The starting design was a nanobody for which the calculation found no settled position on its target, peptidase inhibitor I78 from Erythrobacteraceae. All structures and binding changes described here are computational predictions, not observations.

Target sequence (possibly one domain of the protein): MASTAGNGADRAEAVPPPSNAMVCDAAPAQSFAGRGADQAVGDAILKASGARSLRWGPPNSAWTMDYREDRVNVRYDAQMIITDITCG

Starting nanobody: QVQLVESGGGLVQAGGSLRLSCAASGRTSSIFEYGWFRQAPGKERDIVAAIGSGSGSTYYADSVKGRFTISRDNAKNTVYLQMNSLKPEDTAVYYCNADWYDFDTGEGDDSWGQGTQVTVSS

Backbone model:
């Protein structure tokens, strides 16, 4: 999220921008780590993170190097257990 | 597992239009998202647009919003990029990308096409 530097105090300038931008925040989704990877859990992670899209990361796979602020990345291990939830 | 073939590139004058196509084959039911990327000489490969395979949700880079439209034809497993009001800075090799995953096997990856050249002359 782009921040605006206002008057230096956190009063007037601290007004957050609207959440309509669908910018990913991984913190609310961290409770899903340790869950089995499936579509229903993915949908829940997408909702919790506020992201527009979710990218799965199978074991030993590499992701594209592009950064997308609207994307949540969810890595899972060989046992299909979610190990990492990040934005980008 | 997923093969992608781009077409539709070429030379066009500034202000003109082109439509790129990306035909997907293989395990296309496992695709979650299609994307178009581009790479100009000496630059990094950048995202242009993306479309969700189920949701149809779209993403556009700021530099192309209002000029480019991503769409898909599910019956043909084909994704399109309609490029209008083209500018010389749109000159690049355009690549199709597909993110695919299969939860029955745990397999997944990104697949890339070979690229198609778009050249916009002034």
């Amino acid at each position: 999220m782009a921040s605006t530097a206002g008057n230096g105090a956190d009063r007037a300038e601290a007004v957050p921008p609207p959440s309509n931008a669908m910018v990913c925040d991984a913190a609310p989704a961290q409770s899903f780590a340790g869950r089995g990877a499936d579509q229903a859990v993915g949908d829940a992670i997408l909702k919790a993170s506020g992201a527009r899209s979710l990218r799965w990361g199978p074991p030993n796979s590499a992701w594209t190097m592009d950064y997308r602020e609207d994307r949540v990345n969810v890595r899972y291990d060989a046992q299909m257990i979610i190990t990492d939830i990040t934005c980008g | 597992q997923v093969q992608l073939v781009e077409s539709g590139g070429g030379l066009v004058q500034a202000g003109g239009s082109l439509r790129l196509s990306c035909a997907a084959s293989g395990r296309t039911s496992s695709i979650f998202e299609y994307g178009w990327f581009r790479q100009a000489p000496g630059k990094e490969r950048d995202i242009v647009a993306a479309i969700g395979s189920g949701s149809g949700s779209t993403y556009y880079a700021d530099s192309v919003k209002g000029r480019f439209t991503i769409s898909r034809d599910n019956a043909k497993n084909t994704v399109y990029l309609q490029m209008n009001s083209l500018k010389p800075e749109d000159t690049a090799v355009y690549y199709c990308n597909a993110d695919w995953y299969d939860f029955d096997t745990g397999e997944g990856d990104d697949s890339w096409g070979q690229g198609t050249q778009v050249t916009v002359s002034s």

Residues are numbered sequentially along each chain, without an antibody numbering scheme. They belong to the nanobody unless identified as the target's.

## Trial 1: Two leucines in CDR3

Tyr101Leu + Phe103Leu came out behind the starting design in the prediction. Two aromatic rings became smaller aliphatic side chains, but neither design could be placed reliably, so contacts could not explain the difference.

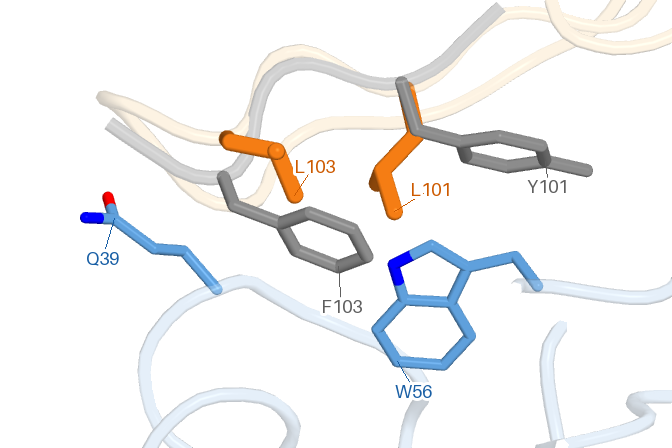
Tyr101Leu + Phe103Leu near target Gln39 and Trp56, with the old binder overlaid on the new pose, old side chains gray, new ones orange and target residues blue. Each close-up shows one of several predicted models, with close polar atoms joined by dashes; the text counts only contacts that most of the models share.

## Trial 2: Positions 97 and 101

With Asn97Gln + Tyr101Val, the modelled interface improved greatly, and this became the best design so far. The nanobody now took a definite position, with Val101 in CDR3 resting against target strand residues Trp56 and Tyr76. Gln97 made no consistent contact. A compact hydrophobic side chain may suit that aromatic surface, although neither edit was tested alone.

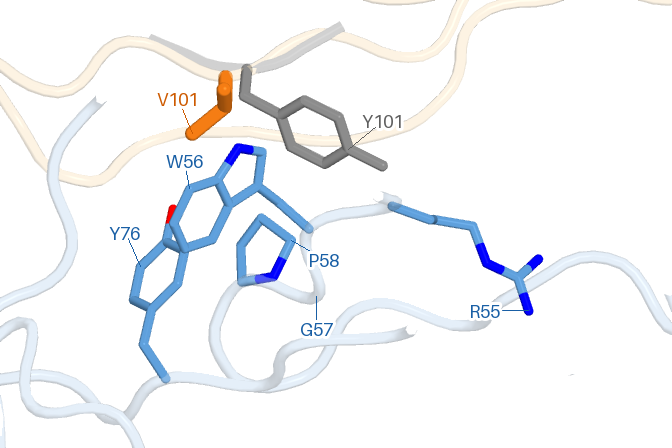
Tyr101Val beside target Trp56, Pro58 and Tyr76.

## Trial 3: Position 110

The calculation favored Asp110Thr, and it was carried forward. In CDR3, Asp110 had grazed target loop residues Ala62 and Thr64, whereas Thr110 grazed only the former. Framework Phe37 gained packing against target Asp66, while Ser57 lost its packing against target Arg52. A neutral side chain may be easier to shield from water beside this loop than a carboxylate.

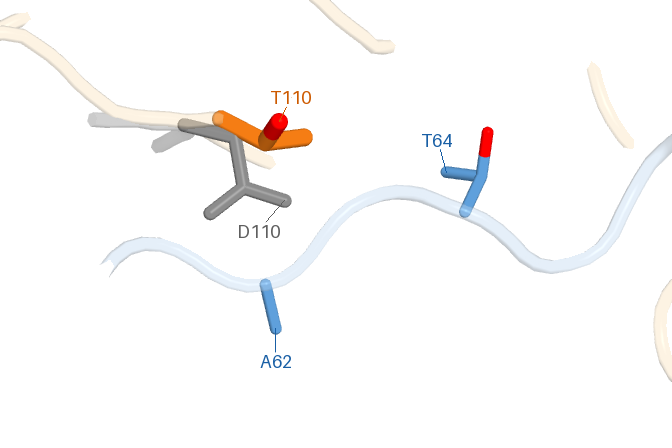
Asp110Thr beside target Ala62 and Thr64.

## Trial 4: Two serines

Ser30Asn + Ser57Ala came out about level with the best design so far and was not kept. Position 30 in CDR1 had no stable contact in either form. In CDR2, alanine replaced Ser57's hydrogen bond to the backbone of target Arg52 with a glancing contact, suggesting that the bond was dispensable.

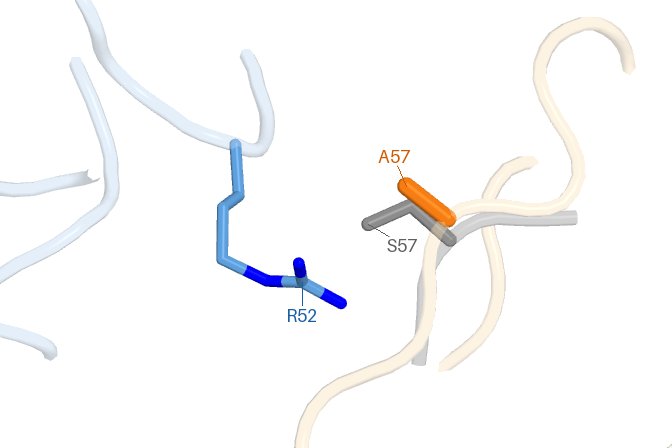
Ser57Ala beside target Arg52.

## Trial 5: Positions 59 and 106

Tyr59Phe + Gly106Thr made the modelled interface deteriorate. Phe59 in CDR2 lay against target Arg68, as tyrosine had. In CDR3, Gly106's backbone hydrogen bond to target Tyr76 gave way to threonine packing against target Met80, and Phe103 gained contact with target Tyr76. The added packing may not have repaid the lost bond, though removing Tyr59's hydroxyl could also have mattered.

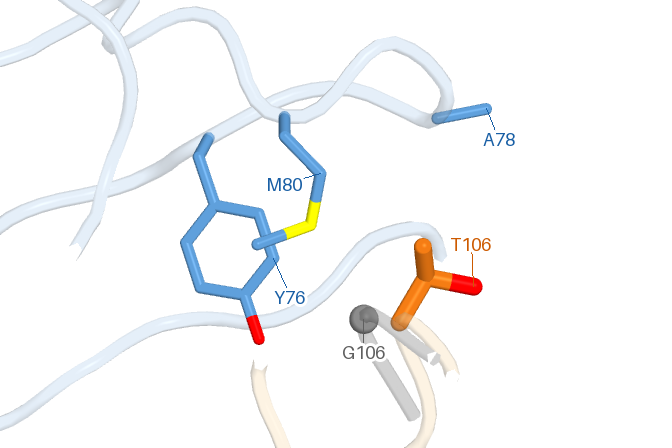
Gly106Thr beside target Tyr76, Ala78 and Met80.

## Trial 6: Position 103

Phe103Leu left the modelled interface essentially as good as before and was not adopted. Phenylalanine had covered target Ala37, Asp38, Trp56 and Met80, while leucine met target Asp38, Gln39 and Trp56. Thr58 also lost its backbone hydrogen bond to target Arg52. An aliphatic side chain apparently served this patch about as well as a ring.

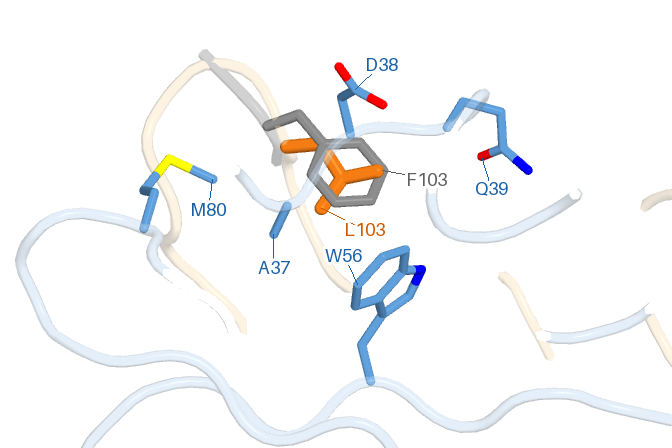
Phe103Leu among target Ala37, Asp38, Gln39, Trp56 and Met80.

## Trial 7: Two asparagines

Ser30Asn + Gly52Asn was neither favored nor disfavored by the calculation, and the best design so far stood. Neither position, in CDR1 and CDR2 respectively, held a lasting target contact before or after, consistent with the indifferent result.

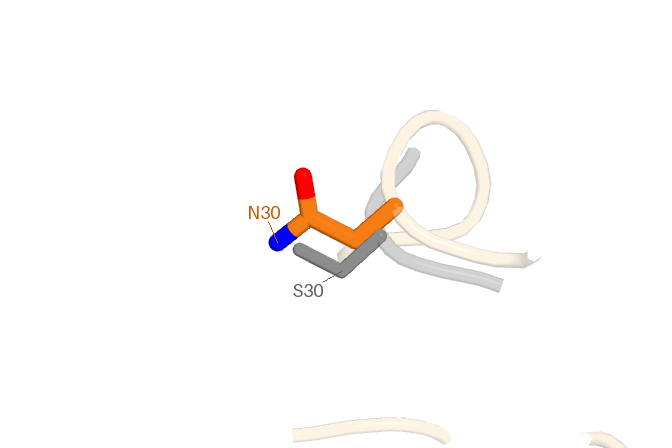
Ser30Asn, with no target residue close enough to be drawn.

## Trial 8: Positions 32, 57 and 59

Phe32Leu + Ser57Trp + Tyr59Glu fell far behind in the prediction, and the nanobody lost its defined position. Previously, Phe32 in CDR1 had rested on target Arg55 and Trp56, Ser57 had bonded to target Arg52's backbone, and Tyr59 had lain against target Arg68. With all of these disturbed together, no single edit could be blamed.

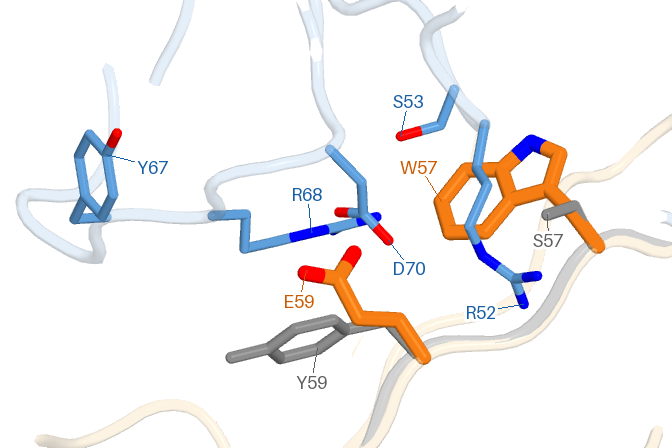
Tyr59Glu + Ser57Trp overlaid on the earlier pose, near target Arg52, Arg68 and Asp70.

## Trial 9: Lysine at 59

Tyr59Lys was strongly disfavored by the calculation. Lysine still lay against target Arg68, so the contact survived while its chemistry changed. An aromatic ring can stack against arginine's flat, positively charged end, whereas lysine offers no ring and brings a like charge, which plausibly explained the penalty.

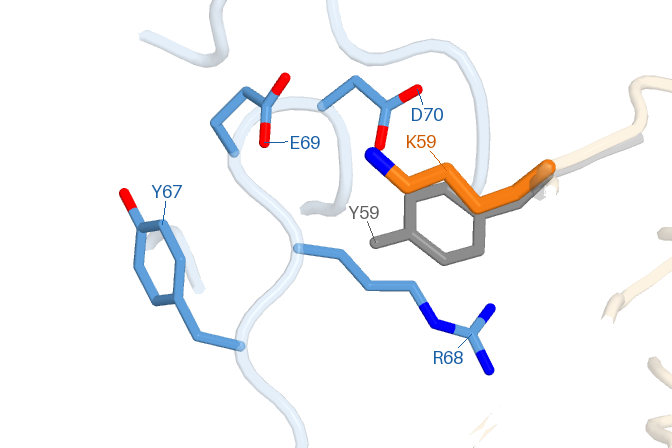
Tyr59Lys beside target Tyr67, Arg68, Glu69 and Asp70.

## Trial 10: Positions 33, 59 and 103

With Glu33Thr + Tyr59Glu + Phe103Ala, the modelled interface deteriorated sharply, leaving no reliable placement. The edits removed the CDR1 carboxylate that formed a salt bridge with target Arg68, the ring beside that same arginine, and most of a side chain covering target Trp56. Any of these losses could have contributed.

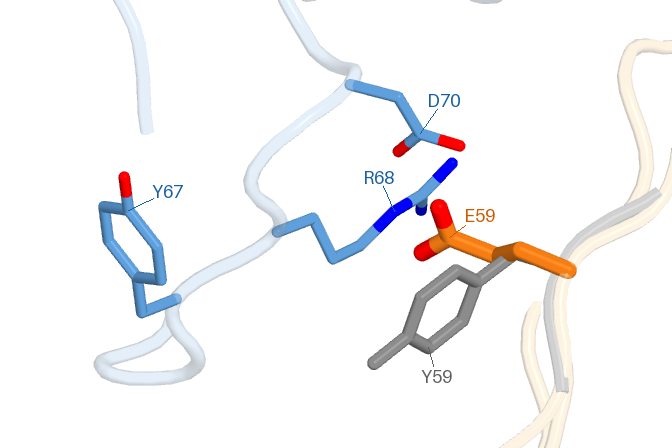
Tyr59Glu overlaid on the earlier pose, near target Tyr67, Arg68 and Asp70.

## Trial 11: Alanine at 106

Gly106Ala came out behind in the prediction. Like threonine earlier, alanine touched target Met80 but lost the backbone hydrogen bond to target Tyr76. Here the edit stood alone, so one added methyl group was enough to incur a cost. Glycine probably allowed the close approach or backbone shape that the bond required.

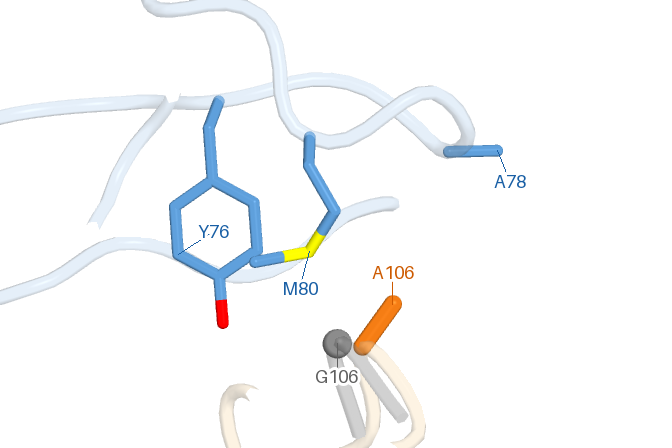
Gly106Ala beside target Tyr76, Ala78 and Met80.

## Trial 12: Positions 57 and 106

Ser57Lys + Gly106Ser was heavily disfavored, and the calculation no longer settled on a pose. The original residues had hydrogen-bonded to target Arg52 and Tyr76, respectively. A lysine near that arginine may have compounded the cost of replacing glycine.

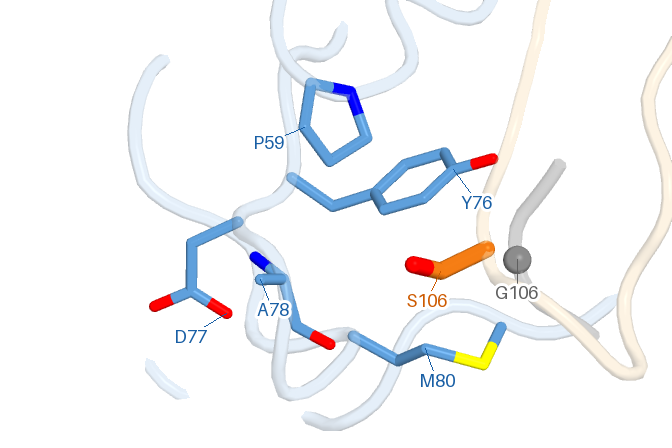
Gly106Ser overlaid on the earlier pose, near target Tyr76, Ala78 and Met80.

## Trial 13: Positions 59, 103 and 108

Tyr59Lys + Phe103Leu + Gly108His finished far behind in the prediction, with its placement uncertain. Tested singly, leucine against target Trp56 had been neutral and lysine against target Arg68 very costly, so Tyr59Lys may have sufficed. The effect of replacing Gly108 in CDR3, which had brushed target Pro58 and Ser61, remained unresolved.

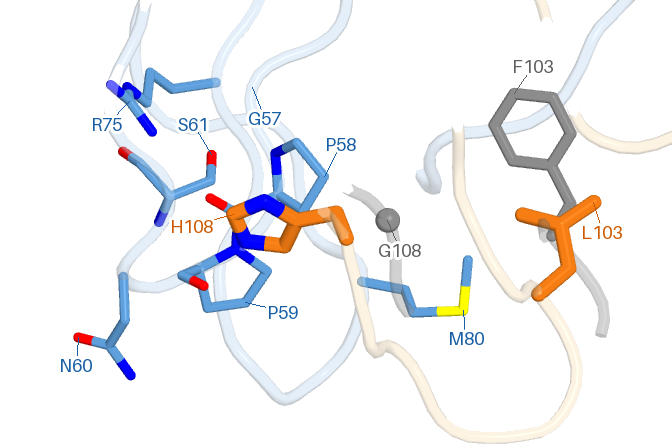
Phe103Leu + Gly108His overlaid on the earlier pose, near target Pro58, Ser61 and Met80.

## Trial 14: Histidine at 59, leucine at 106

After Tyr59His + Gly106Leu, the modelled interface deteriorated. Histidine stayed against target Arg68, while Leu106 traded the bond to target Tyr76 for packing against target Ala78 and Met80. Val101 and Phe103 gained contacts with target Pro58 and Tyr76, respectively, and Thr58 lost its backbone bond to target Arg52. Once again, added packing seemed a poor exchange for backbone hydrogen bonding.

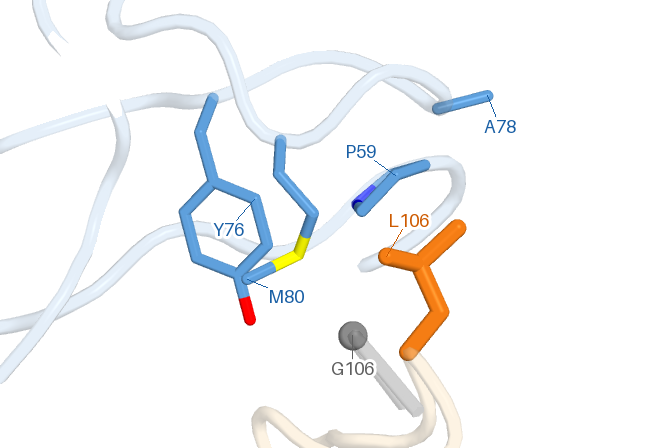
Gly106Leu among target Pro59, Tyr76, Ala78 and Met80.

## Trial 15: Positions 32 and 108

Phe32Leu + Gly108Asp was strongly disfavored by the calculation and gave no dependable pose. It removed the ring lying on target Arg55 and Trp56 and introduced a charge where glycine had skimmed target Pro58 and Ser61. That loop may have left little room for a side chain, but the two effects could not be separated.

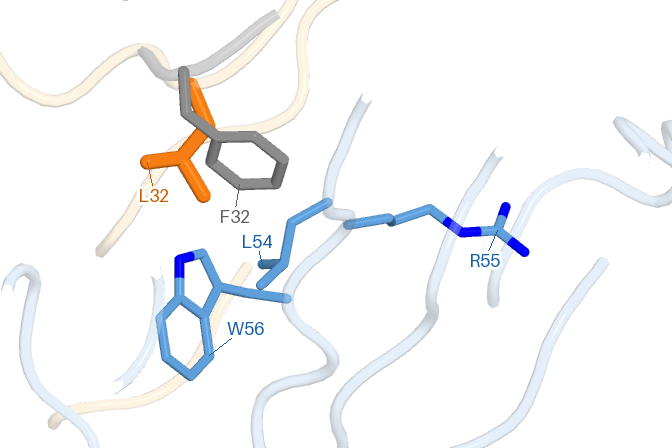
Phe32Leu overlaid on the earlier pose, near target Leu54, Arg55 and Trp56.

## Trial 16: Positions 32, 52 and 103

Phe32Lys + Gly52Asn + Phe103Leu came out ahead in the prediction and became the best design so far. Lys32 gave up phenylalanine's packing and only brushed the target's helical Gln39. Asn52 made light contact with target Ser53, and Leu103 again met target Asp38, Gln39 and Trp56.

Elsewhere, Glu33 gained a hydrogen bond to target Ser53, framework Ile47 settled against target Arg68, and Ser57 regained packing against target Arg52. The benefit may have come from this wider adjustment. Gly52Asn and Phe103Leu had each appeared in neutral trials, but Phe32Lys was never isolated, so the credit belonged to the combination.

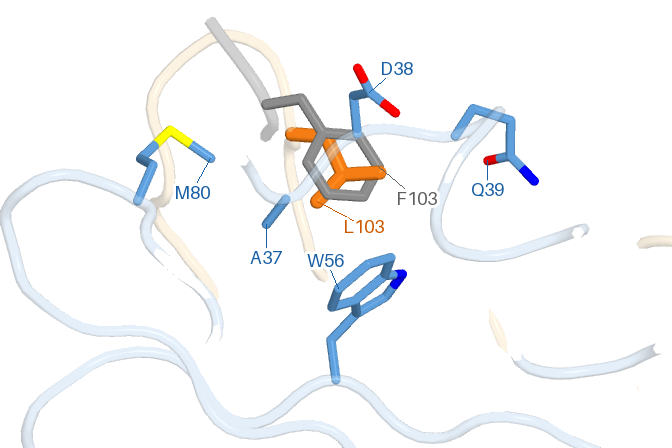
Phe103Leu beside target Asp38, Gln39 and Trp56.

## Trial 17: Three edits in CDR3

With Val101Pro + Gly106Ser + Gly108Arg, the modelled interface deteriorated severely, and no clear pose remained. Val101 had rested on target Trp56, Gly106 had bonded to target Tyr76, and Gly108 had grazed target Pro58 and Ser61. Adding proline while removing two glycines may have denied the loop the shape those contacts needed.

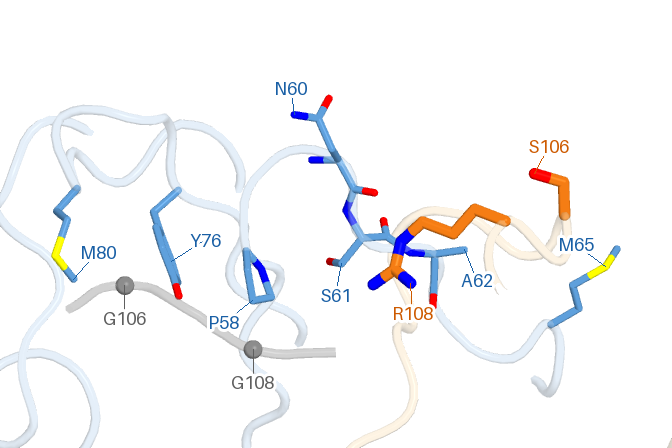
Gly108Arg + Gly106Ser overlaid on the earlier pose, near target Pro58, Ser61 and Tyr76.

## Trial 18: Three charged side chains

Thr58Asp + Tyr59Arg + Gly108Lys came out far behind in the prediction and could not be placed with confidence. Thr58's backbone had bonded to target Arg52, Tyr59 had lain against target Arg68 and Asp70, and Gly108 had skirted target Pro58 and Ser61. Arginine at 59 may have repeated lysine's mismatch, although the other edits could also have contributed.

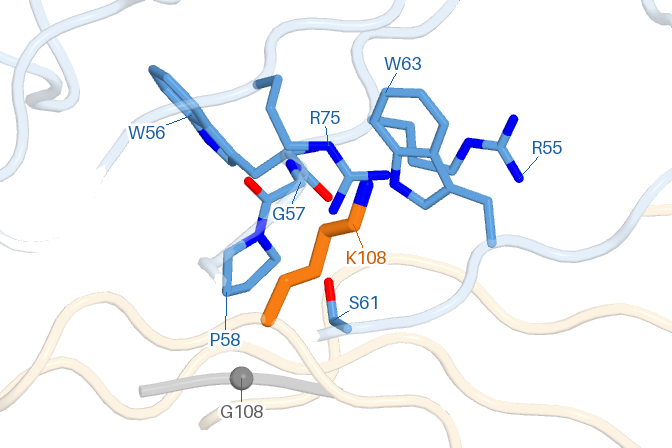
Gly108Lys overlaid on the earlier pose, near target Trp56, Pro58 and Ser61.

## The final design and the target's preferences

The best design overall came from trial 16 and carried Phe32Lys + Gly52Asn + Asn97Gln + Tyr101Val + Phe103Leu + Asp110Thr. It finished far ahead of the start in the prediction, with a confidently modelled interface.

Final nanobody: QVQLVESGGGLVQAGGSLRLSCAASGRTSSIKEYGWFRQAPGKERDIVAAINSGSGSTYYADSVKGRFTISRDNAKNTVYLQMNSLKPEDTAVYYCQADWVDLDTGEGDTSWGQGTQVTVSS

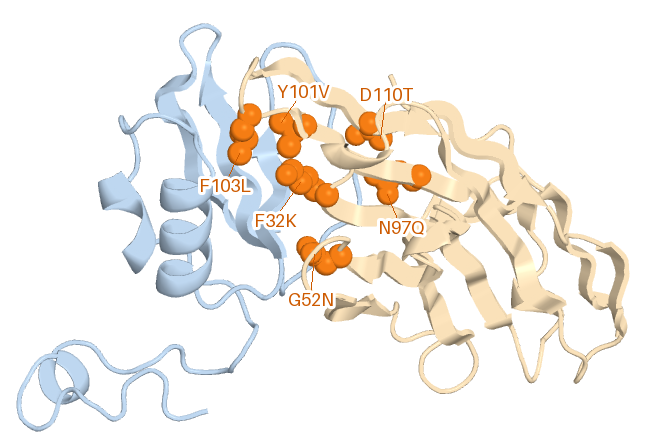
The final complex, with the target pale blue, the binder pale orange and side chains that differ from the start as orange spheres.

The predictions favored hydrophobic side chains against target Trp56: valine at 101, and leucine or phenylalanine at 103. Around target Arg68, they favored the aromatic Tyr59, accompanied by the acidic Glu33 and hydrophobic Ile47. Backbone hydrogen bonds joined Gly106 to target Tyr76 and Thr58 to target Arg52. In the final model, the small, neutral Thr110 bonded to the backbone of target Ala62, while Gln97 and framework Phe37 and Trp112 gathered around target Thr64.

The clearest things to avoid, each supported by a single edit, were a positive charge in place of the ring at 59 and even a small side chain at 106. Replacing Gly108 was always disfavored too, though only in combination with other edits. Overall, the predictions favored a binder that covered the target's tryptophan, met its Arg68 with a ring and a carboxylate, and kept glycine where CDR3 ran close to the surface.